# Variants of a minibinder against a DUF302 domain-containing protein

The target was a DUF302 domain-containing protein from Alphaproteobacteria.

Target sequence: MRRLVATVVLGLAATSAAHAEDWVIKSSPHDVAVTADRLEAIIGDSPATLVARIGHQAAAADAGLQMDPATVLIFGNPQIGTPLMQADPRAALDLPLRVLVWQQDGQTNVGYLSVQALADRHDLDNSQQALDSMAEALERMTDGAVAAE

Starting binder sequence: NEIKEKVAEELRESLRKYIRSRKGEPPPEEDVKFLVRYFYKRRKKKYGLSLDEIADAFVANAEELRKLYPNQFSGKSAEEIREILIRYIREGE

Backbone model:
Amino acid sequence: MRRLVATVVLGLAATSAAHAEDWVIKSSPHDVAVTADRLEAIIGDSPATLVARIGHQAAAADAGLQMDPATVLIFGNPQIGTPLMQADPRAALDLPLRVLVWQQDGQTNVGYLSVQALADRHDLDNSQQALDSMAEALERMTDGAVAAE
Amino acid sequence: NEIKEKVAEELRESLRKYIRSRKGEPPPEEDVKFLVRYFYKRRKKKYGLSLDEIADAFVANAEELRKLYPNQFSGKSAEEIREILIRYIREGE
Repeated sequence: MRRLVATVVLGLAATSAAHAEDWVIKSSPHDVAVTADRLEAIIGDSPATLVARIGHQAAAADAGLQMDPATVLIFGNPQIGTPLMQADPRAALDLPLRVLVWQQDGQTNVGYLSVQALADRHDLDNSQQALDSMAEALERMTDGAVAAE
Repeated sequence: NEIKEKVAEELRESLRKYIRSRKGEPPPEEDVKFLVRYFYKRRKKKYGLSLDEIADAFVANAEELRKLYPNQFSGKSAEEIREILIRYIREGE
């Protein structure tokens, strides 16, 4: 009688599902470059400051490798981020915020780690105002980046 | 009047911040149109100003616009810049 082999598959599926639900993802009618440029302009007209823009496709090309476009915008506002890092210094590993703009199967997407996923990773239970402000800013900025107009 | 000056100052801070963060080649015209329309829509919604009043606030920042978008605005007069901005906004409405 063969026993016990099926149990391992269940644990892997649960891990994958948890990671998939941590993302907020939106479709963009614009290509990656235009979507990222729109987002950068929106960040510039906000209290946040752009810290970095990382072009992974260009970096891959410099290394002799090919990939579809993928651009990361890193930005933050110390008024929002500092209270989070005061509550749990480990939050500094995930701040400032990052938004990814990427192409997959010809479709441009914009995505970021949900504020709930950030809150679940760190001890931030007493930081709801900062988390709500962060979530609102991320939704507003990414909505502007992917708007048809 | 105080609202127009406030808008001109807000636009200046936003443009200067973007100039400081922007790297690489000058943005294409499509990006210029988006930025102008986005800045306009936000100030129209927030302050209720007319297109002409917001265009005045943009033109008060003509130097920053020329620096950020040389392909569209370098060598242009303030009046030429105003005409381009109004065209971008109206075409997007």

All structures and outcomes described here were computed, and none rests on an experimental measurement.

## The two binder helices around target Ala41

The first mutant, Leu35Ala, ranked about level with the starting design, which remained the incumbent. Leu35, in the binder's second helix, had rested against target Ala41, whereas the shorter alanine scarcely reached it. That contact apparently contributed little.

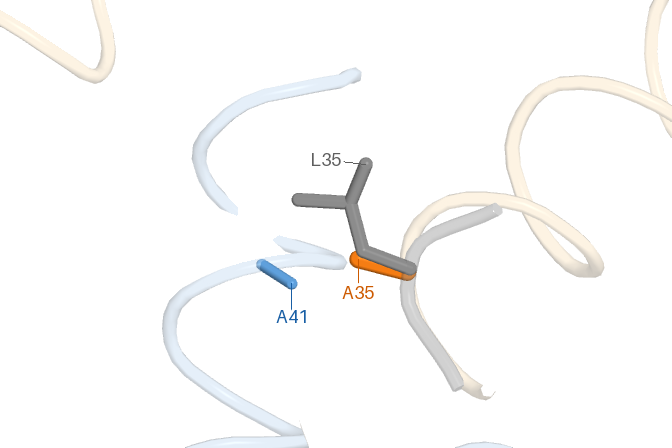
Leu35Ala beside target Ala41, with the old side chain in gray, the new one in orange and the target in blue. In every panel, a dashed line is a polar contact in that particular model; only those that persist from model to model count as bonds in the text.

With Tyr18Met, in the first helix, predicted affinity rose, and this mutant became the incumbent. The tyrosine had lain against target Glu40 and Ala41; methionine covered Ala41 and Gly44 instead. Binder Lys17 and Ser21 gained hydrogen bonds to the target backbone at Gly44 and Leu50, respectively, while binder Arg22 lost both a salt bridge with target Asp37 and a like-charge approach to Arg53. A flexible, nonpolar side chain may have suited the shallow alanine and glycine surface better than a rigid ring.

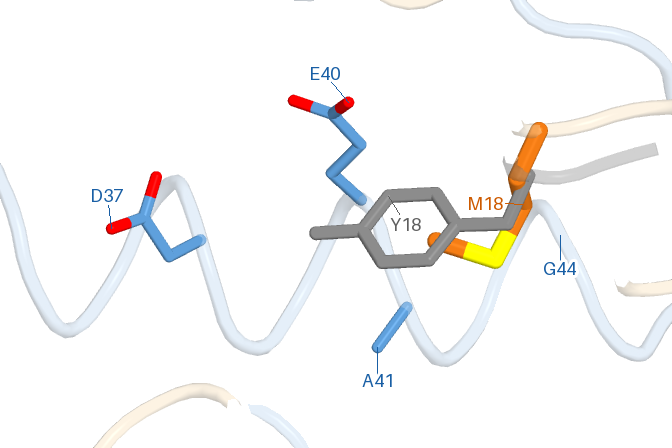
Tyr18Met with target Asp37, Glu40, Ala41 and Gly44.

Tyr38Leu, in the second helix, was disfavored by the calculation. Leucine kept the tyrosine's contact with target Ile42 and added one with Ala41, but binder Ser21 lost its hydrogen bond to the backbone of target Leu50. The added aliphatic contact seemed a poor substitute for the tyrosine side chain.

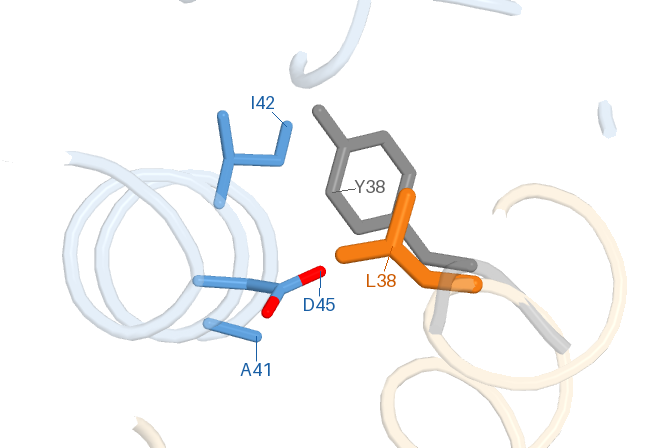
Tyr38Leu with target Ala41, Ile42 and Asp45.

Tyr38Phe, which removed only the hydroxyl, also ranked lower than the incumbent. The ring still met target Ile42 and now touched Asp45, so the contacts did not explain the decline. Together with the leucine result, this suggested that hydrophobic bulk alone was insufficient here.

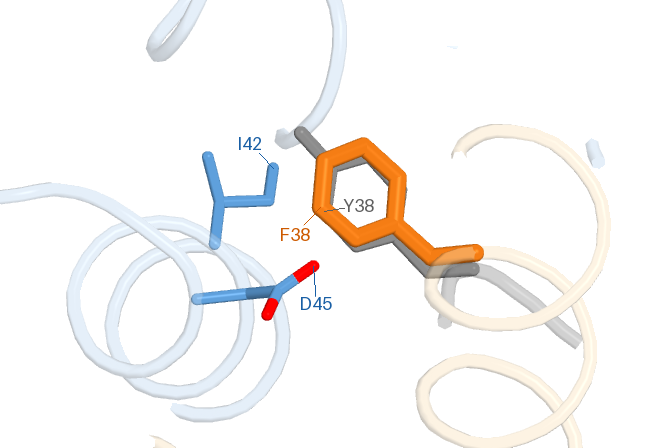
Tyr38Phe with target Ile42 and Asp45.

Arg20Lys, in the first helix, left predicted affinity essentially unchanged and was not kept. Neither side chain made a persistent contact with the target, and the change preserved the positive charge.

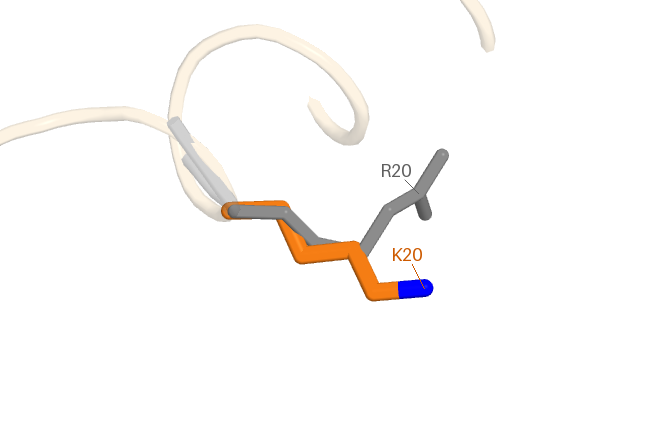
Arg20Lys, with no target residue near enough to be drawn.

The double mutant Lys17Thr/Tyr38Arg was expected to be a far weaker binder. Lys17 had hydrogen-bonded to the target backbone at Gly44, Ser46 and Ala48, where a helix gives way to a loop; the short threonine only leaned on Leu50. Arg38 stayed against target Ile42 and formed a salt bridge with Asp45, but binder Ser14 lost its hold on Gly44 and Asp45. New contacts with target Asp37 and Glu40 did not make up the difference. The lost backbone bonds were a plausible cause, although neither change was tested alone.

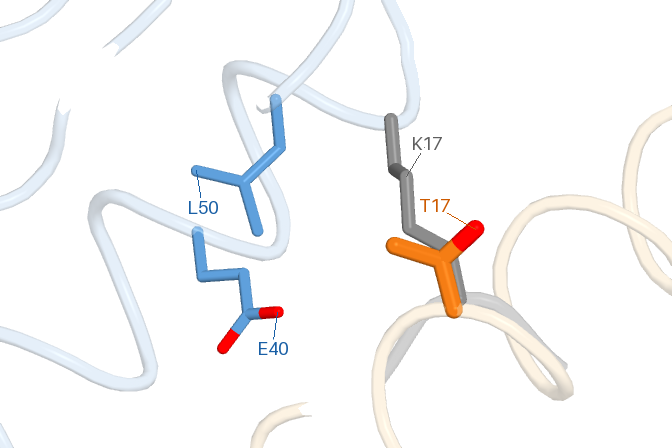
Lys17Thr with target Glu40 and Leu50, the old binder laid onto the new pose.

## The surface from target Ala41 to Asp45

Leu35Ala/Phe39Met was superior by the score, and both changes were carried forward. Ala35 again barely reached target Ala41, while Met39 took over the phenylalanine's contact with Asp45. Binder Met18 and Tyr38 also settled against Asp45, although Ser14 and Ser21 lost hydrogen bonds to the target backbone. The earlier neutrality of Leu35Ala pointed toward the methionine, perhaps because its flexibility eased local packing, but that test preceded Tyr18Met, and a joint effect remained possible.

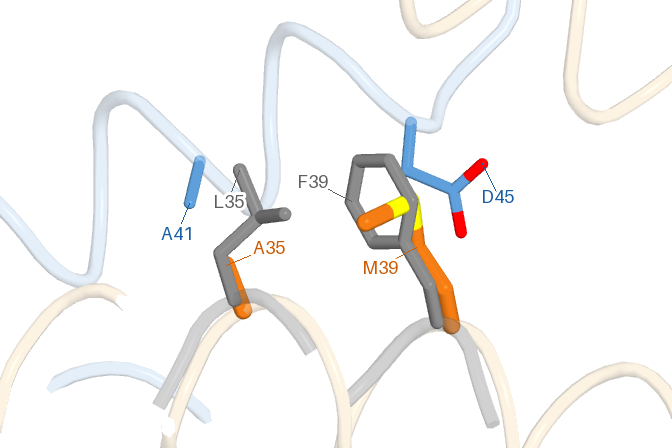
Leu35Ala/Phe39Met with target Ala41 and Asp45.

For Ser14Ala/Arg42Phe, predicted affinity fell. Both changes removed polar partners of target Asp45: alanine still touched it but could not offer the serine's hydrogen bond, and phenylalanine gave up the arginine's salt bridge and backbone hydrogen bond without finding a lasting contact. Binder Met18 also left target Ala41. A carboxylate enclosed in an interface generally needs donors or a countercharge, which probably explained the cost of this pair.

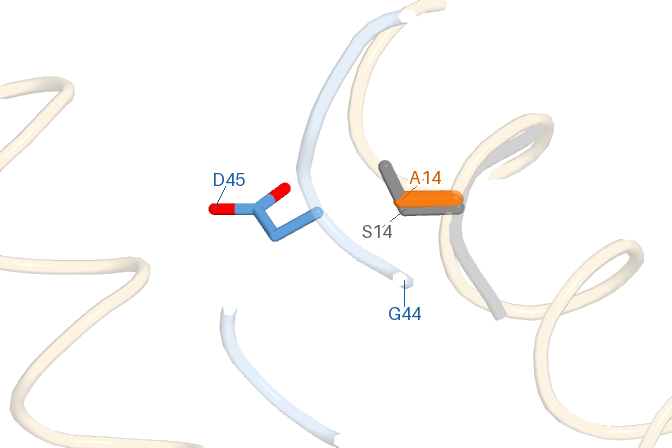
Ser14Ala with target Gly44 and Asp45.

Ala35Tyr ranked lower than the incumbent. The large ring restored packing against target Ala41, but binder Ser14 lost its hydrogen bond and packing with target Asp45, and binder Lys17 no longer rested on Gly44. Since leucine and alanine had been interchangeable here, tyrosine may have exceeded the available room and disturbed the first helix.

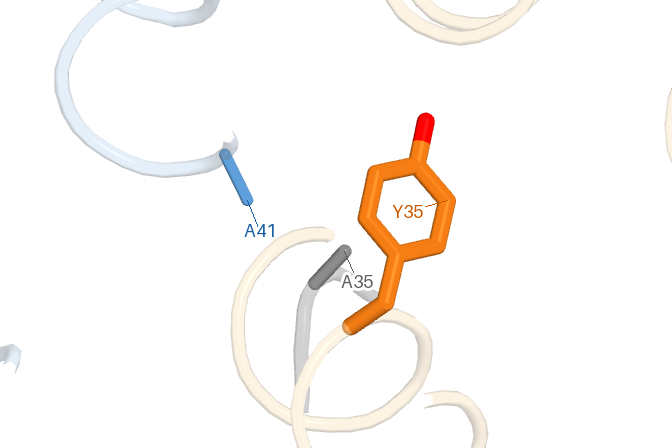
Ala35Tyr with target Ala41.

## The target's loop backbone and the patch at Asp37 and Arg38

Lys17Glu/Phe34Arg was strongly disfavored by the calculation. The mutant could not be placed reliably on the target, so its contacts were unknown. On chemical grounds, glutamate could not donate the hydrogen bonds that Lys17 had made to the target backbone, and arginine brought a positive charge to where Phe34 had lain against target Arg38 and Ile42. Either change, or both, could have been responsible.

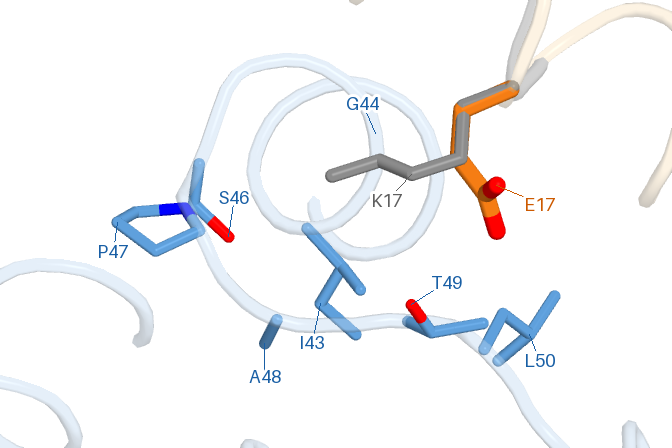
Lys17Glu with target Ile43, Gly44 and Ser46 through Leu50, the mutant laid onto the earlier design's pose.

Ser14Asp/Asp31Leu ranked far lower than the incumbent. Asp14 replaced a hydrogen bond to target Asp45 with a close approach of like charges. Leu31, conversely, removed such an approach to target Asp37 and lay against Asp37 and Arg38. Binder Met18 and Ser21 lost their packing with target Ala41 and Leu50, respectively. Repulsion at Asp45 was the readiest interpretation, though the leucine's share could not be separated.

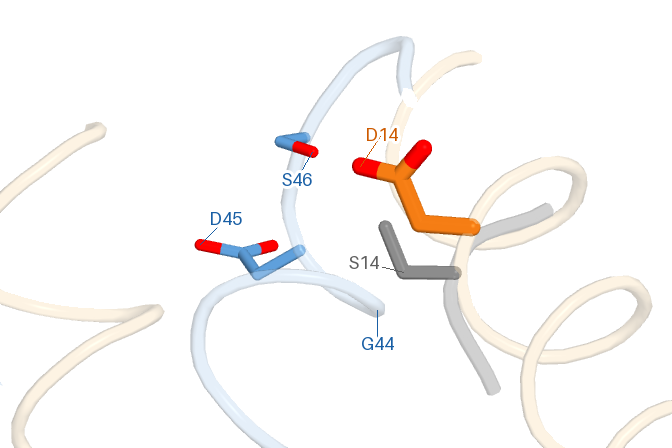
Ser14Asp with target Gly44, Asp45 and Ser46.

Lys17Gln/Asp31Ser was expected to be a stronger binder and became the incumbent. Glutamine retained the hydrogen bonds to the target backbone at Gly44 and Ala48, exchanged the one at Ser46 for one at Leu50, and also packed against Leu50. Its amide, both donor and acceptor, may have suited this exposed backbone. Ser31 hydrogen-bonded to target Asp37, where the aspartate had presented a like charge. Elsewhere, binder Arg22 gained a salt bridge with target Glu40, binder Ser14 regained its bond to Gly44, and binder Met18 traded Gly44 and Asp45 for Glu40. The gain could be assigned only to the pair.

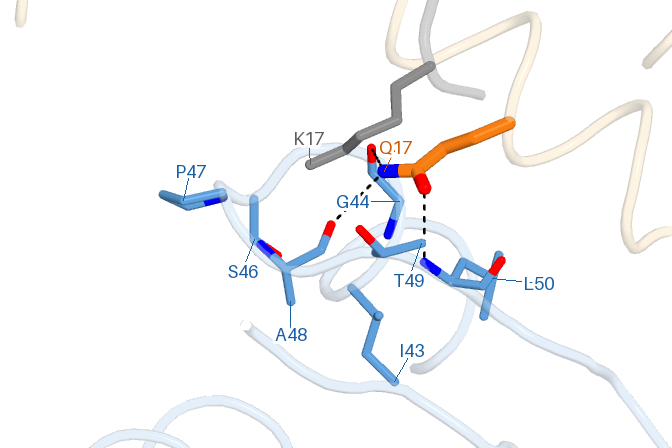
Lys17Gln with target Ile43, Gly44 and Ser46 through Leu50.

## The surroundings of target Ile42 and Leu50

With Ser31Ala/Phe34His, predicted affinity fell sharply. Alanine still touched target Asp37 but lacked the serine's hydrogen bond. Phe34 had spanned target Arg38, Ala41 and Ile42, whereas the smaller, more polar histidine engaged only Arg38, through packing and a hydrogen bond. Binder Gln17 also lost its packing against target Leu50. Uncovering the hydrophobic patch and removing the partner of Asp37 may both have mattered.

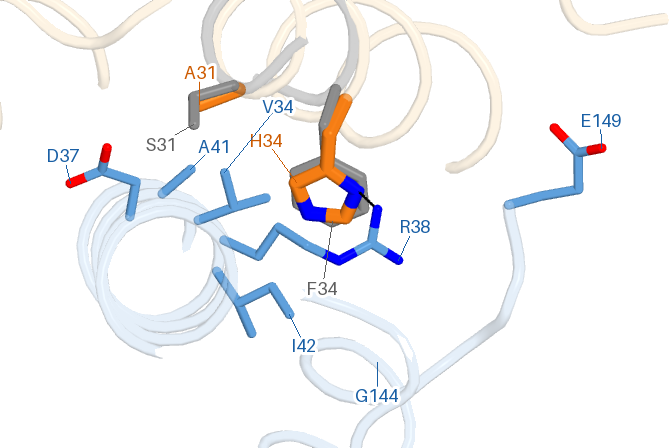
Ser31Ala/Phe34His with target residues including Asp37, Arg38, Ala41 and Ile42.

Gln17His/Tyr38Leu was inferior by the score. Histidine kept the bonds to the target backbone at Gly44 and Leu50 but not Ala48, and its packing moved from Leu50 to Thr49. Leu38 touched target Ala41 and Ile42, giving up the tyrosine's contact with Asp45. Because Tyr38Leu had already been unfavorable alone, the result said little about histidine itself.

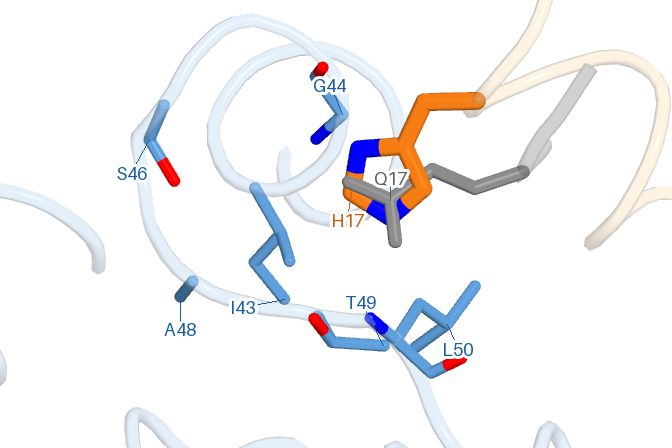
Gln17His with target Ile43, Gly44, Ser46, Ala48, Thr49 and Leu50.

Ser21Asn/Phe34Tyr ranked lower than the incumbent. Asparagine stayed against target Leu50 but lacked the serine's hydrogen bond to Glu40. Tyr34 kept target Arg38 and Ile42 and bonded to the backbone of Gly144, yet no longer covered Ala41. Binder Ser14 and Gln17 also lost their bonds to the target backbone at Gly44 and Leu50, respectively, suggesting that the pair had loosened the first helix.

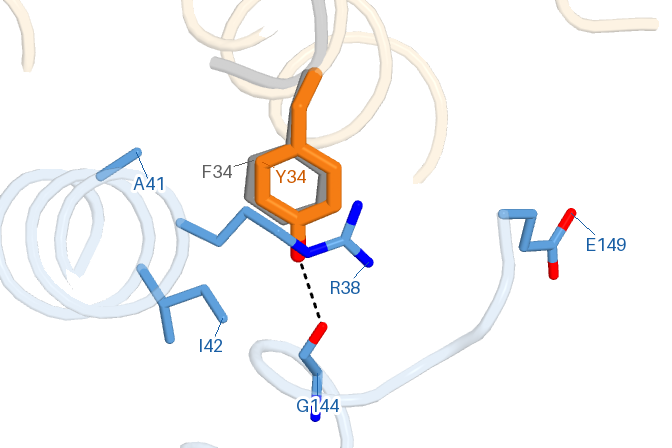
Phe34Tyr with target Arg38, Ala41, Ile42, Gly144 and Glu149.

## The interface as a whole

The best design overall carried Lys17Gln/Tyr18Met/Asp31Ser/Leu35Ala/Phe39Met. It ranked far higher than the starting design, and its interface was predicted with confidence.

Final binder sequence: NEIKEKVAEELRESLRQMIRSRKGEPPPEESVKFAVRYMYKRRKKKYGLSLDEIADAFVANAEELRKLYPNQFSGKSAEEIREILIRYIREGE

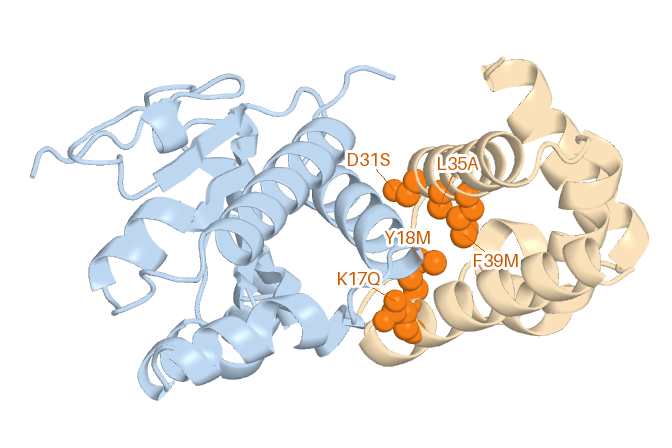
The final complex, with the target in pale blue, the binder in pale orange and the side chains that differ from the start as orange spheres.

On the binder's first helix, the predictions favored a long polar side chain at position 17, with glutamine bonding to the target backbone at Gly44, Ala48 and Leu50, and methionine at 18 over target Ala41. On the second, they favored Phe34 and Tyr38 against target Ile42, and methionine at 39 in combination with alanine at 35.

The highest-ranked design also gave the target's acidic residues polar or positive partners: binder Ser14, Arg42 and Arg43 for Asp45, binder Ser21 and Arg22 for Glu40, and binder Ser31 for Asp37.

The predictions argued against tyrosine at binder position 35 and against leucine or phenylalanine at 38. With less certainty, because the changes came in pairs, they also disfavored acidic residues at 14, 17 or 31, a short side chain at 17, more polar replacements for Phe34, and stripping target Asp45 of its partners.